User: The target is a response regulator receiver protein from Pseudomonadota: MMSKQVLYVEDNEDNVYMLSRRLKRKGWEVDVAFTGEDGVKMASDKAYDLILMDLSLPGIDGWQATQILRDKGVATPIIALSAHAMQEHIDQAISAGANDFDSKPVDFTRLLEKMSKLGE

The starting antibody Fv, numbered sequentially along its heavy chain (HC) and light chain (LC), is: VH: EVQLVQSGAEVKKPGASVKVSCKASGYIFDFYSIHWVRQAPGQGLEWIGGINLIVNEIYYRRKFQGRVTMTADTSTSTVYMELSSLRSEDTAVYYCARARRPSTSLAAALGYWGQGTLVTVSS VL: DVQVTQSPSSLSASVGDRVTITCRSSQSLLDEFGFNKLSWYLHKPGKAPQLLIYDASKRESGVPDRFSGSGSGTDFTLTISSLQPEDFATYYCLQYYELPLTFGQGTKVEIK

The predicted pose of the binder on its target:
């Protein structure tokens, strides 16, 4: 038996609290980083099955964090999350190395489907 | 509003222990590290250690290793610092402080502070 | 351990004066992401310390704009552009680049 491990990178503590609880109820082990910097360090130090990367982060943003992880050779699947679903933001996230994109506020069913597909 | 409210002043004899509490409110308790800092009379601020509940990390400055214990009670949002084998040089005001932002790291700026607890160690 | 040393240890100043306090670190506090991990605090007797500046130059919310921080790497400065009566206090720098966290020895700003 192997639990799926996700790293959730998000600075808003209410979003972290709510989404982490929902993911845990669906069988995910959830680690949290509250900054892009912490996200980069954690994803570099531990092998996760998936990363949820909020793009609007204090310090280095989620696009920068994604690019740094890819530059470091971290291949872990990344779903970028953003309140701004403009095509330019989606394109920039994919160009930085994200594998998929989802909008905020989170549609939990849709997010879970993407997470299940990429976390295989 | 973020508040850290500490327990009251203590007078102790050498060799005793003291346990200072720090009750937190106004934020999600588990997401921020709590640090302890003291100031002895005529001296500067001295970091003692900290506790991060996200990753269950505790770090004590070497000077205090073996004499200090930090614990937390999430049900009451309270952190405790116990200092044992007290000596006169442990006389100080003890502060708890919360990290400025939520993090899994204890390396942080200290954004909010308790009012301080005077611990006096005398014969 | 990283050591930080403040200068001067004390100074006398009048209301309206420009005050400069320095903090020097035994090693660079600039992290791999470009942030200088140094903070400044104000401390008055009988009161809790108050965070003024974080990441060397960023003013904490609610801190008056007469307070500013500058510097990078090993050399950092806190500046008070026009000293006010409530600014007579002891000021501390704190490095948080690595554990253990270490304070400078403090700079006491006294009324002249």
């Amino acid at each position: 038996m192997m639990s799926k491990q996700v790293l959730y990178v998000e600075d808003n503590e209410d979003n972290v609290y709510m989404l982490s609880r929902r993911l845990k109820r669906k069988g995910w082990e959830v680690d949290v980083a509250f900054t892009g910097e912490d996200g980069v360090k954690m994803a570099s130090d531990k092998a996760y099955d998936l990363i949820l990367m909020d793009l609007s982060l204090p310090g280095i943003d989620g696009w920068q964090a994604t690019q740094i992880l890819r530059d470091k050779g971290v291949a872990t699947p990344i779903i970028a999350l953003s309140a701004h679903a403009m095509q330019e933001h989606i394109d920039q996230a994919i160009s930085a190395g994200a594998n998929d994109f989802d909008s905020k506020p989170v549609d939990f069913t849709r997010l879970l489907e993407k997470m299940s597909k990429l976390g295989e | 509003e973020v508040q850290l409210v500490q327990s009251g002043a203590e007078v102790k004899k050498p060799g005793a222990s003291v346990k200072v509490s720090c009750k937190a409110s106004g934020y999600i308790f588990d997401f921020y590290s709590i640090h302890w800092v003291r100031q002895a009379p005529g001296q500067g601020l001295e970091w003692i250690g900290g506790i991060n509940l996200i990753v269950n990390e505790i770090y004590y400055r070497r000077k205090f290793q073996g004499r200090v214990t930090m614990t937390a009670d999430t049900s009451t949002s309270t952190v405790y610092m116990e200092l044992s084998s007290l000596r006169s040089e442990d006389t100080a005001v003890y502060y708890c402080a919360r990290a400025r932002r939520p993090s899994t790291s204890l390396a942080a700026a200290l954004g909010y502070w308790g009012q301080g607890t005077l611990v006096t160690v005398s014969s | 351990d990283v050591q930080v040393t403040q200068s001067p240890s004390s100074l006398s100043a009048s209301v309206g004066d420009r005050v400069t306090i320095t903090c020097r670190s035994s090693q660079s506090l600039l992290d791999e992401f470009g942030f200088n991990k140094l903070s400044w605090y104000l401390h008055k007797p009988g009161k809790a310390p108050q965070l003024l500046i974080y990441d060397a130059s960023k003013r904490e919310s609610g801190v008056p704009d007469r307070f500013s921080g500058s510097g990078s790497g090993t050399d950092f400065t806190l500046t008070i552009s026009s000293l006010q009566p409530e600014d007579f206090a002891t000021y501390y720098c704190l490095q948080y680049y690595e554990l253990p966290l270490t304070f400078g020895q403090g700079t006491k700003v006294e009324i002249k």

Advisor: All structures and binding outcomes discussed here are computed predictions, not measurements.

User: What does HC F31L do?

Advisor: It is expected to reduce affinity sharply. In CDR-H1, HC F31 rests against the target's helical E13, V16 and Y17 and its loop residue F34. The mutant cannot be placed reliably, but leucine probably lacks the broad ring needed to span this patch.

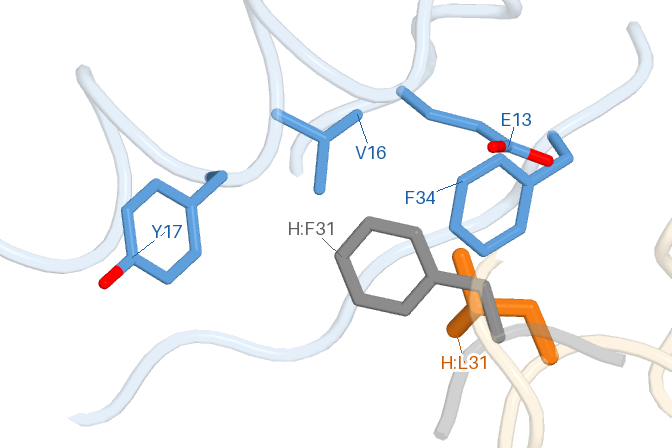
HC F31L beside target E13, V16, Y17 and F34, with the old side chain gray, the new one orange and target residues blue. In every panel, a dashed line is a polar contact in that particular model; a bond that most other predictions lack is treated as absent in the text.

User: And HC P102L, in CDR-H3?

Advisor: This is a far poorer predicted binder than the start. The proline lies against target F34, and with no dependable model of the leucine complex, contacts cannot explain the loss.

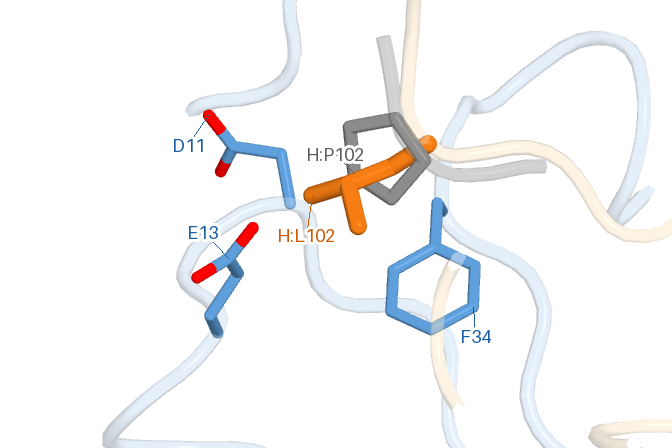
HC P102L near target D11, E13 and F34.

User: How about HC P102K?

Advisor: Predicted affinity is about unchanged, so the start remains the running best. Lysine keeps the contact with target F34, forms salt bridges to D11 and E13, and hydrogen-bonds to the D11 backbone. LC E32 also gains a salt bridge to target K72. However, target E13 loses its bond to the HC I28 backbone and its packing with HC Y32, which may cancel the gains.

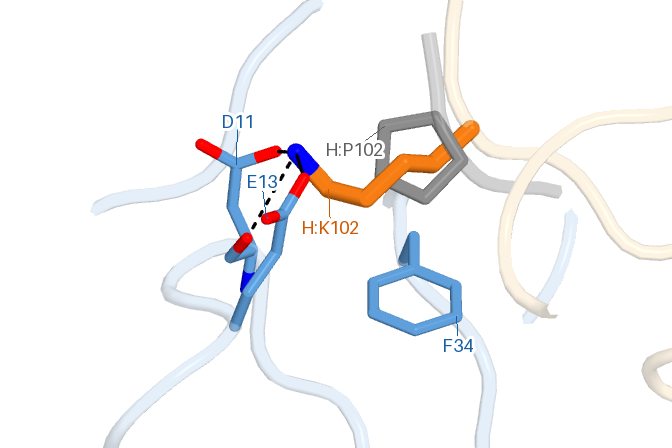
HC P102K with target D11, E13 and F34.

User: What happens with HC Y32H?

Advisor: The swap is expected to enhance affinity and is carried forward. Both rings at this CDR-H1 position touch target E13 and hydrogen-bond to it, so the contacts leave the gain unexplained. The smaller histidine may fit more comfortably beside the glutamate.

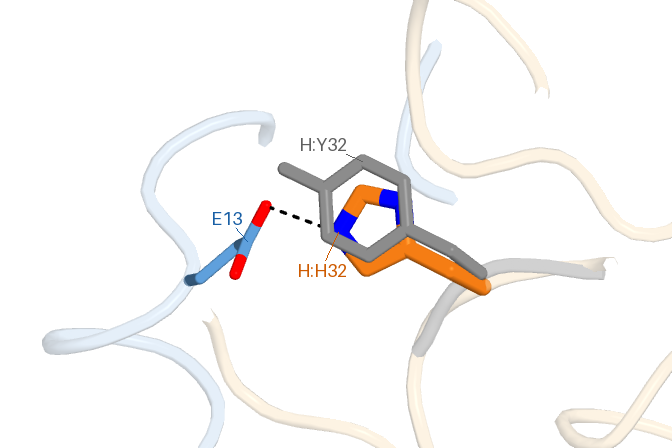
HC Y32H next to target E13.

User: What about HC I28Y?

Advisor: This mutant is a better predicted binder and becomes the running best. The CDR-H1 isoleucine touches only target E13. Tyrosine also reaches D14 and Y17 on that helix and hydrogen-bonds to D14, suggesting that a ring with a polar tip suits this acidic and aromatic surface.

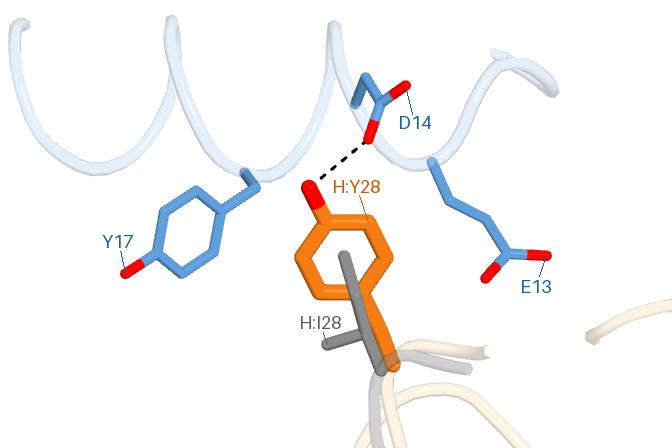
HC I28Y alongside target E13, D14 and Y17.

User: Suppose HC Y27W and LC E32G are combined?

Advisor: Together they are expected to reduce affinity, and neither is kept. In CDR-H1, HC Y27 has no stable target contact, and tryptophan only grazes target E13, which HC P102 now also meets. In CDR-L1, glycine removes the faint contact between LC E32 and target K41. Lost charge attraction or a looser loop could matter, but neither swap is tested alone.

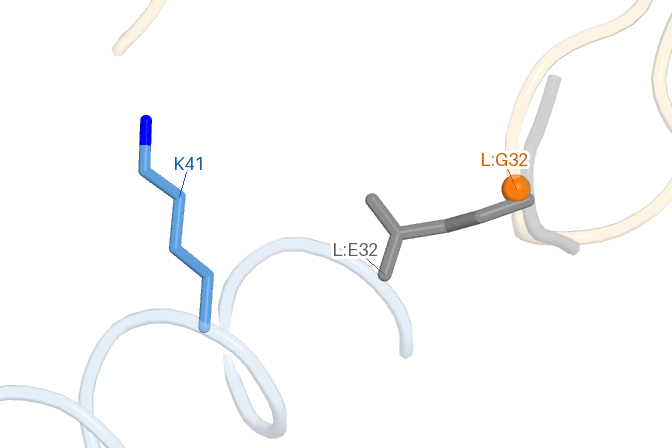
LC E32G near target K41.

User: How does LC F33K fare?

Advisor: It is a much poorer predicted binder. LC F33, in CDR-L1, nestles among target E37, V40, K41, I60 and I68. No trustworthy arrangement emerges for lysine, whose charge is probably unwelcome against the hydrophobic part of this patch.

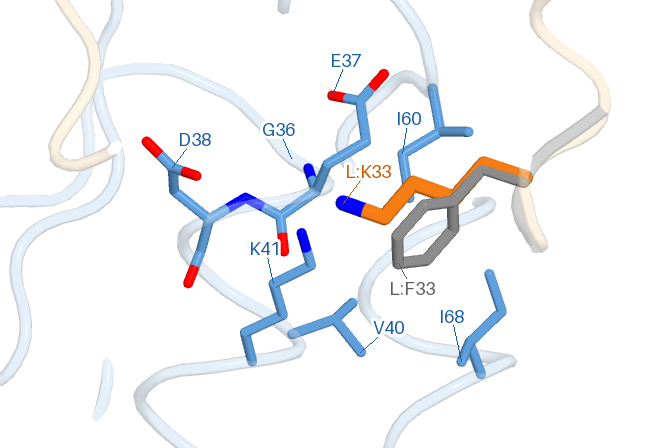
LC F33K laid onto the earlier design's pose, near target E37, V40, K41, I60 and I68.

User: And LC F33I?

Advisor: This too is expected to reduce affinity greatly. Isoleucine still meets target E37 and I60 but loses V40, K41 and I68. Hydrophobicity alone seems insufficient without the ring's reach and flat shape.

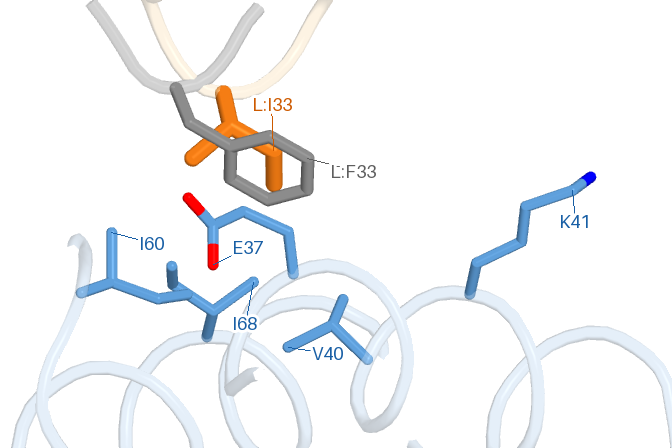
LC F33I among target E37, V40, K41, I60 and I68.

User: What comes of HC T104I?

Advisor: The result is a better predicted binder and the new running best. This CDR-H3 position keeps its backbone hydrogen bond to target D38, while isoleucine adds packing against D38 and M42. A larger, nonpolar side chain plausibly suits the methionine better than threonine does.

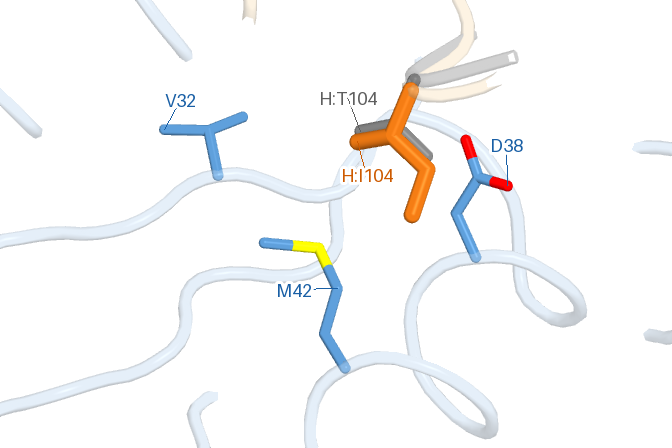
HC T104I with target V32, D38 and M42.

User: What if that residue changes again, with HC I104L?

Advisor: Leucine is expected to reduce affinity, so isoleucine stays. The backbone bond to target D38 and the contacts with D38 and M42 all persist, offering no explanation. Isoleucine's branch near the backbone may give a closer fit or a steadier loop.

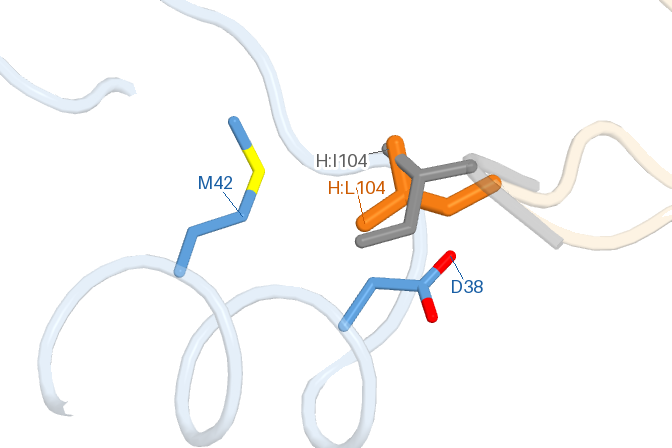
HC I104L beside target D38 and M42.

User: How do HC H32K and HC P102M do together?

Advisor: They make a far poorer predicted binder. In the running best, HC H32 hydrogen-bonds to target E13 and HC P102 leans on target F34. The mutant's placement is too uncertain to show what replaces these contacts, and the loss cannot be assigned to either swap.

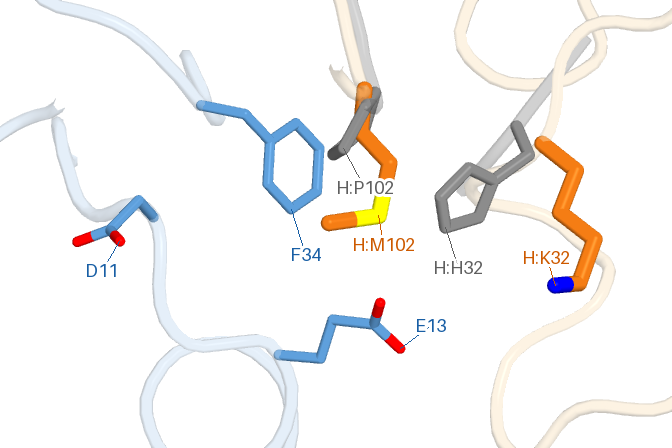
HC H32K and HC P102M near target D11, E13 and F34.

User: What about HC I104L paired with LC F35R?

Advisor: The pair is expected to reduce affinity substantially. Leucine again preserves the contacts with target D38 and M42. In CDR-L1, LC F35 covers target E37, G59 and I60, whereas arginine forms a salt bridge to E37 and touches G59 but leaves I60. HC S103 also loses its hydrogen bond to target D38, and LC F33 loses target I68, though HC P102 gains target E13. Since HC I104L alone costs less, arginine probably adds to the damage.

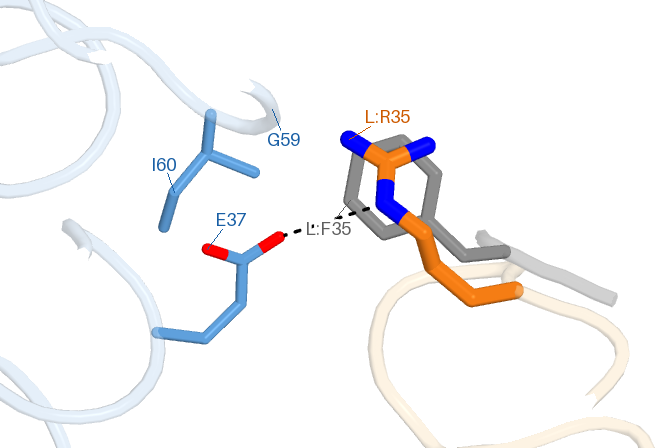
LC F35R with target E37, G59 and I60.

User: And HC I54L with HC S103Y?

Advisor: This combination is expected to enhance affinity, and both swaps join the running best. In CDR-H2, leucine touches target F34 as isoleucine does. In CDR-H3, tyrosine trades serine's hydrogen bond to target D38 for contact with target T35, and HC P102 now reaches target E13. Broader packing may outweigh the lost bond, but neither swap can be credited separately.

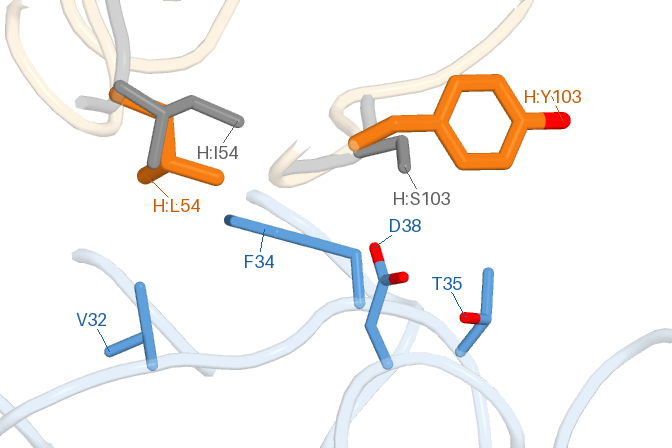
HC I54L and HC S103Y around target V32, F34, T35 and D38.

User: What does LC F33Y change?

Advisor: Predicted affinity stays roughly level, and phenylalanine is retained. Tyrosine holds on to target E37, I60 and I68 but loses V40, while LC F35 loses target E37. The ring apparently preserves enough of the fit, with no evident benefit from the hydroxyl.

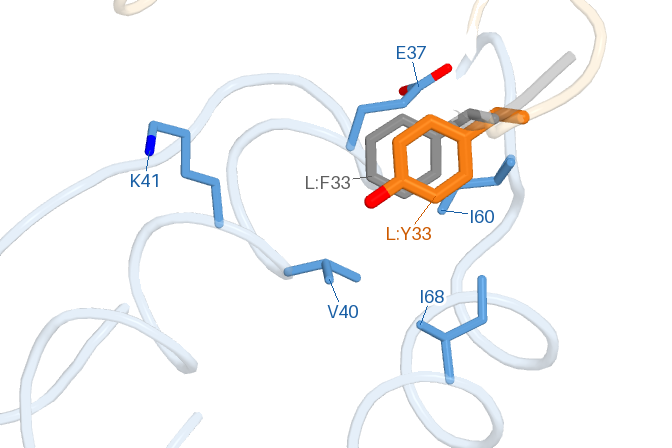
LC F33Y among target E37, V40, K41, I60 and I68.

User: Which design is best overall?

Advisor: The mutant carrying HC I28Y, Y32H, I54L, S103Y and T104I, with LC unchanged, is a far better predicted binder than the start, and its interface is modelled with confidence.

Its sequence is: VH: EVQLVQSGAEVKKPGASVKVSCKASGYYFDFHSIHWVRQAPGQGLEWIGGINLLVNEIYYRRKFQGRVTMTADTSTSTVYMELSSLRSEDTAVYYCARARRPYISLAAALGYWGQGTLVTVSS VL: DVQVTQSPSSLSASVGDRVTITCRSSQSLLDEFGFNKLSWYLHKPGKAPQLLIYDASKRESGVPDRFSGSGSGTDFTLTISSLQPEDFATYYCLQYYELPLTFGQGTKVEIK

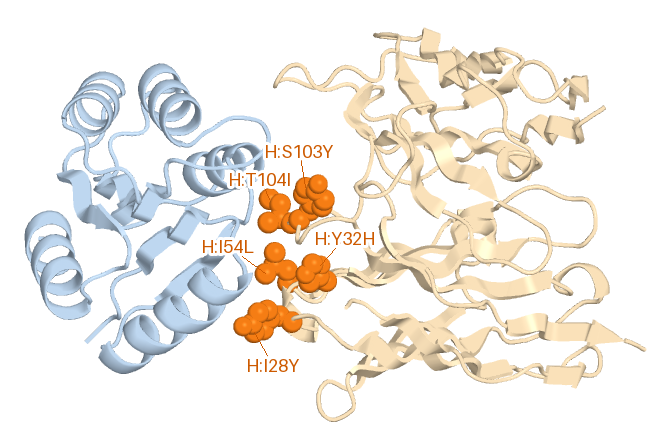
The whole final complex, with the target pale blue, the binder pale orange and side chains that differ from the start as orange spheres.

User: What does this target want from a binder?

Advisor: The predictions favor aromatic and hydrophobic packing, supported by hydrogen bonds to acidic residues. Along the target helix from E13 to Y17, they favor tyrosine at HC 28, phenylalanine at HC 31 and histidine at HC 32. Around target F34 and T35, they favor HC L54 and HC Y103, judged only as a pair, with proline at HC 102, where lysine is tolerated in the starting design. Target D38 and M42 are best matched by isoleucine at HC 104, ahead of threonine or leucine. The patch around target E37 and I60 calls for rings: phenylalanine or tyrosine at LC 33, and probably phenylalanine at LC 35.

The predictions argue against leucine at HC 31 or HC 102, isoleucine or lysine at LC 33, and probably arginine at LC 35. They also disfavor HC Y27W with LC E32G, and HC H32K with HC P102M. Although this target surface is acidic, no mutant that introduces lysine or arginine is expected to enhance affinity, even where new salt bridges form.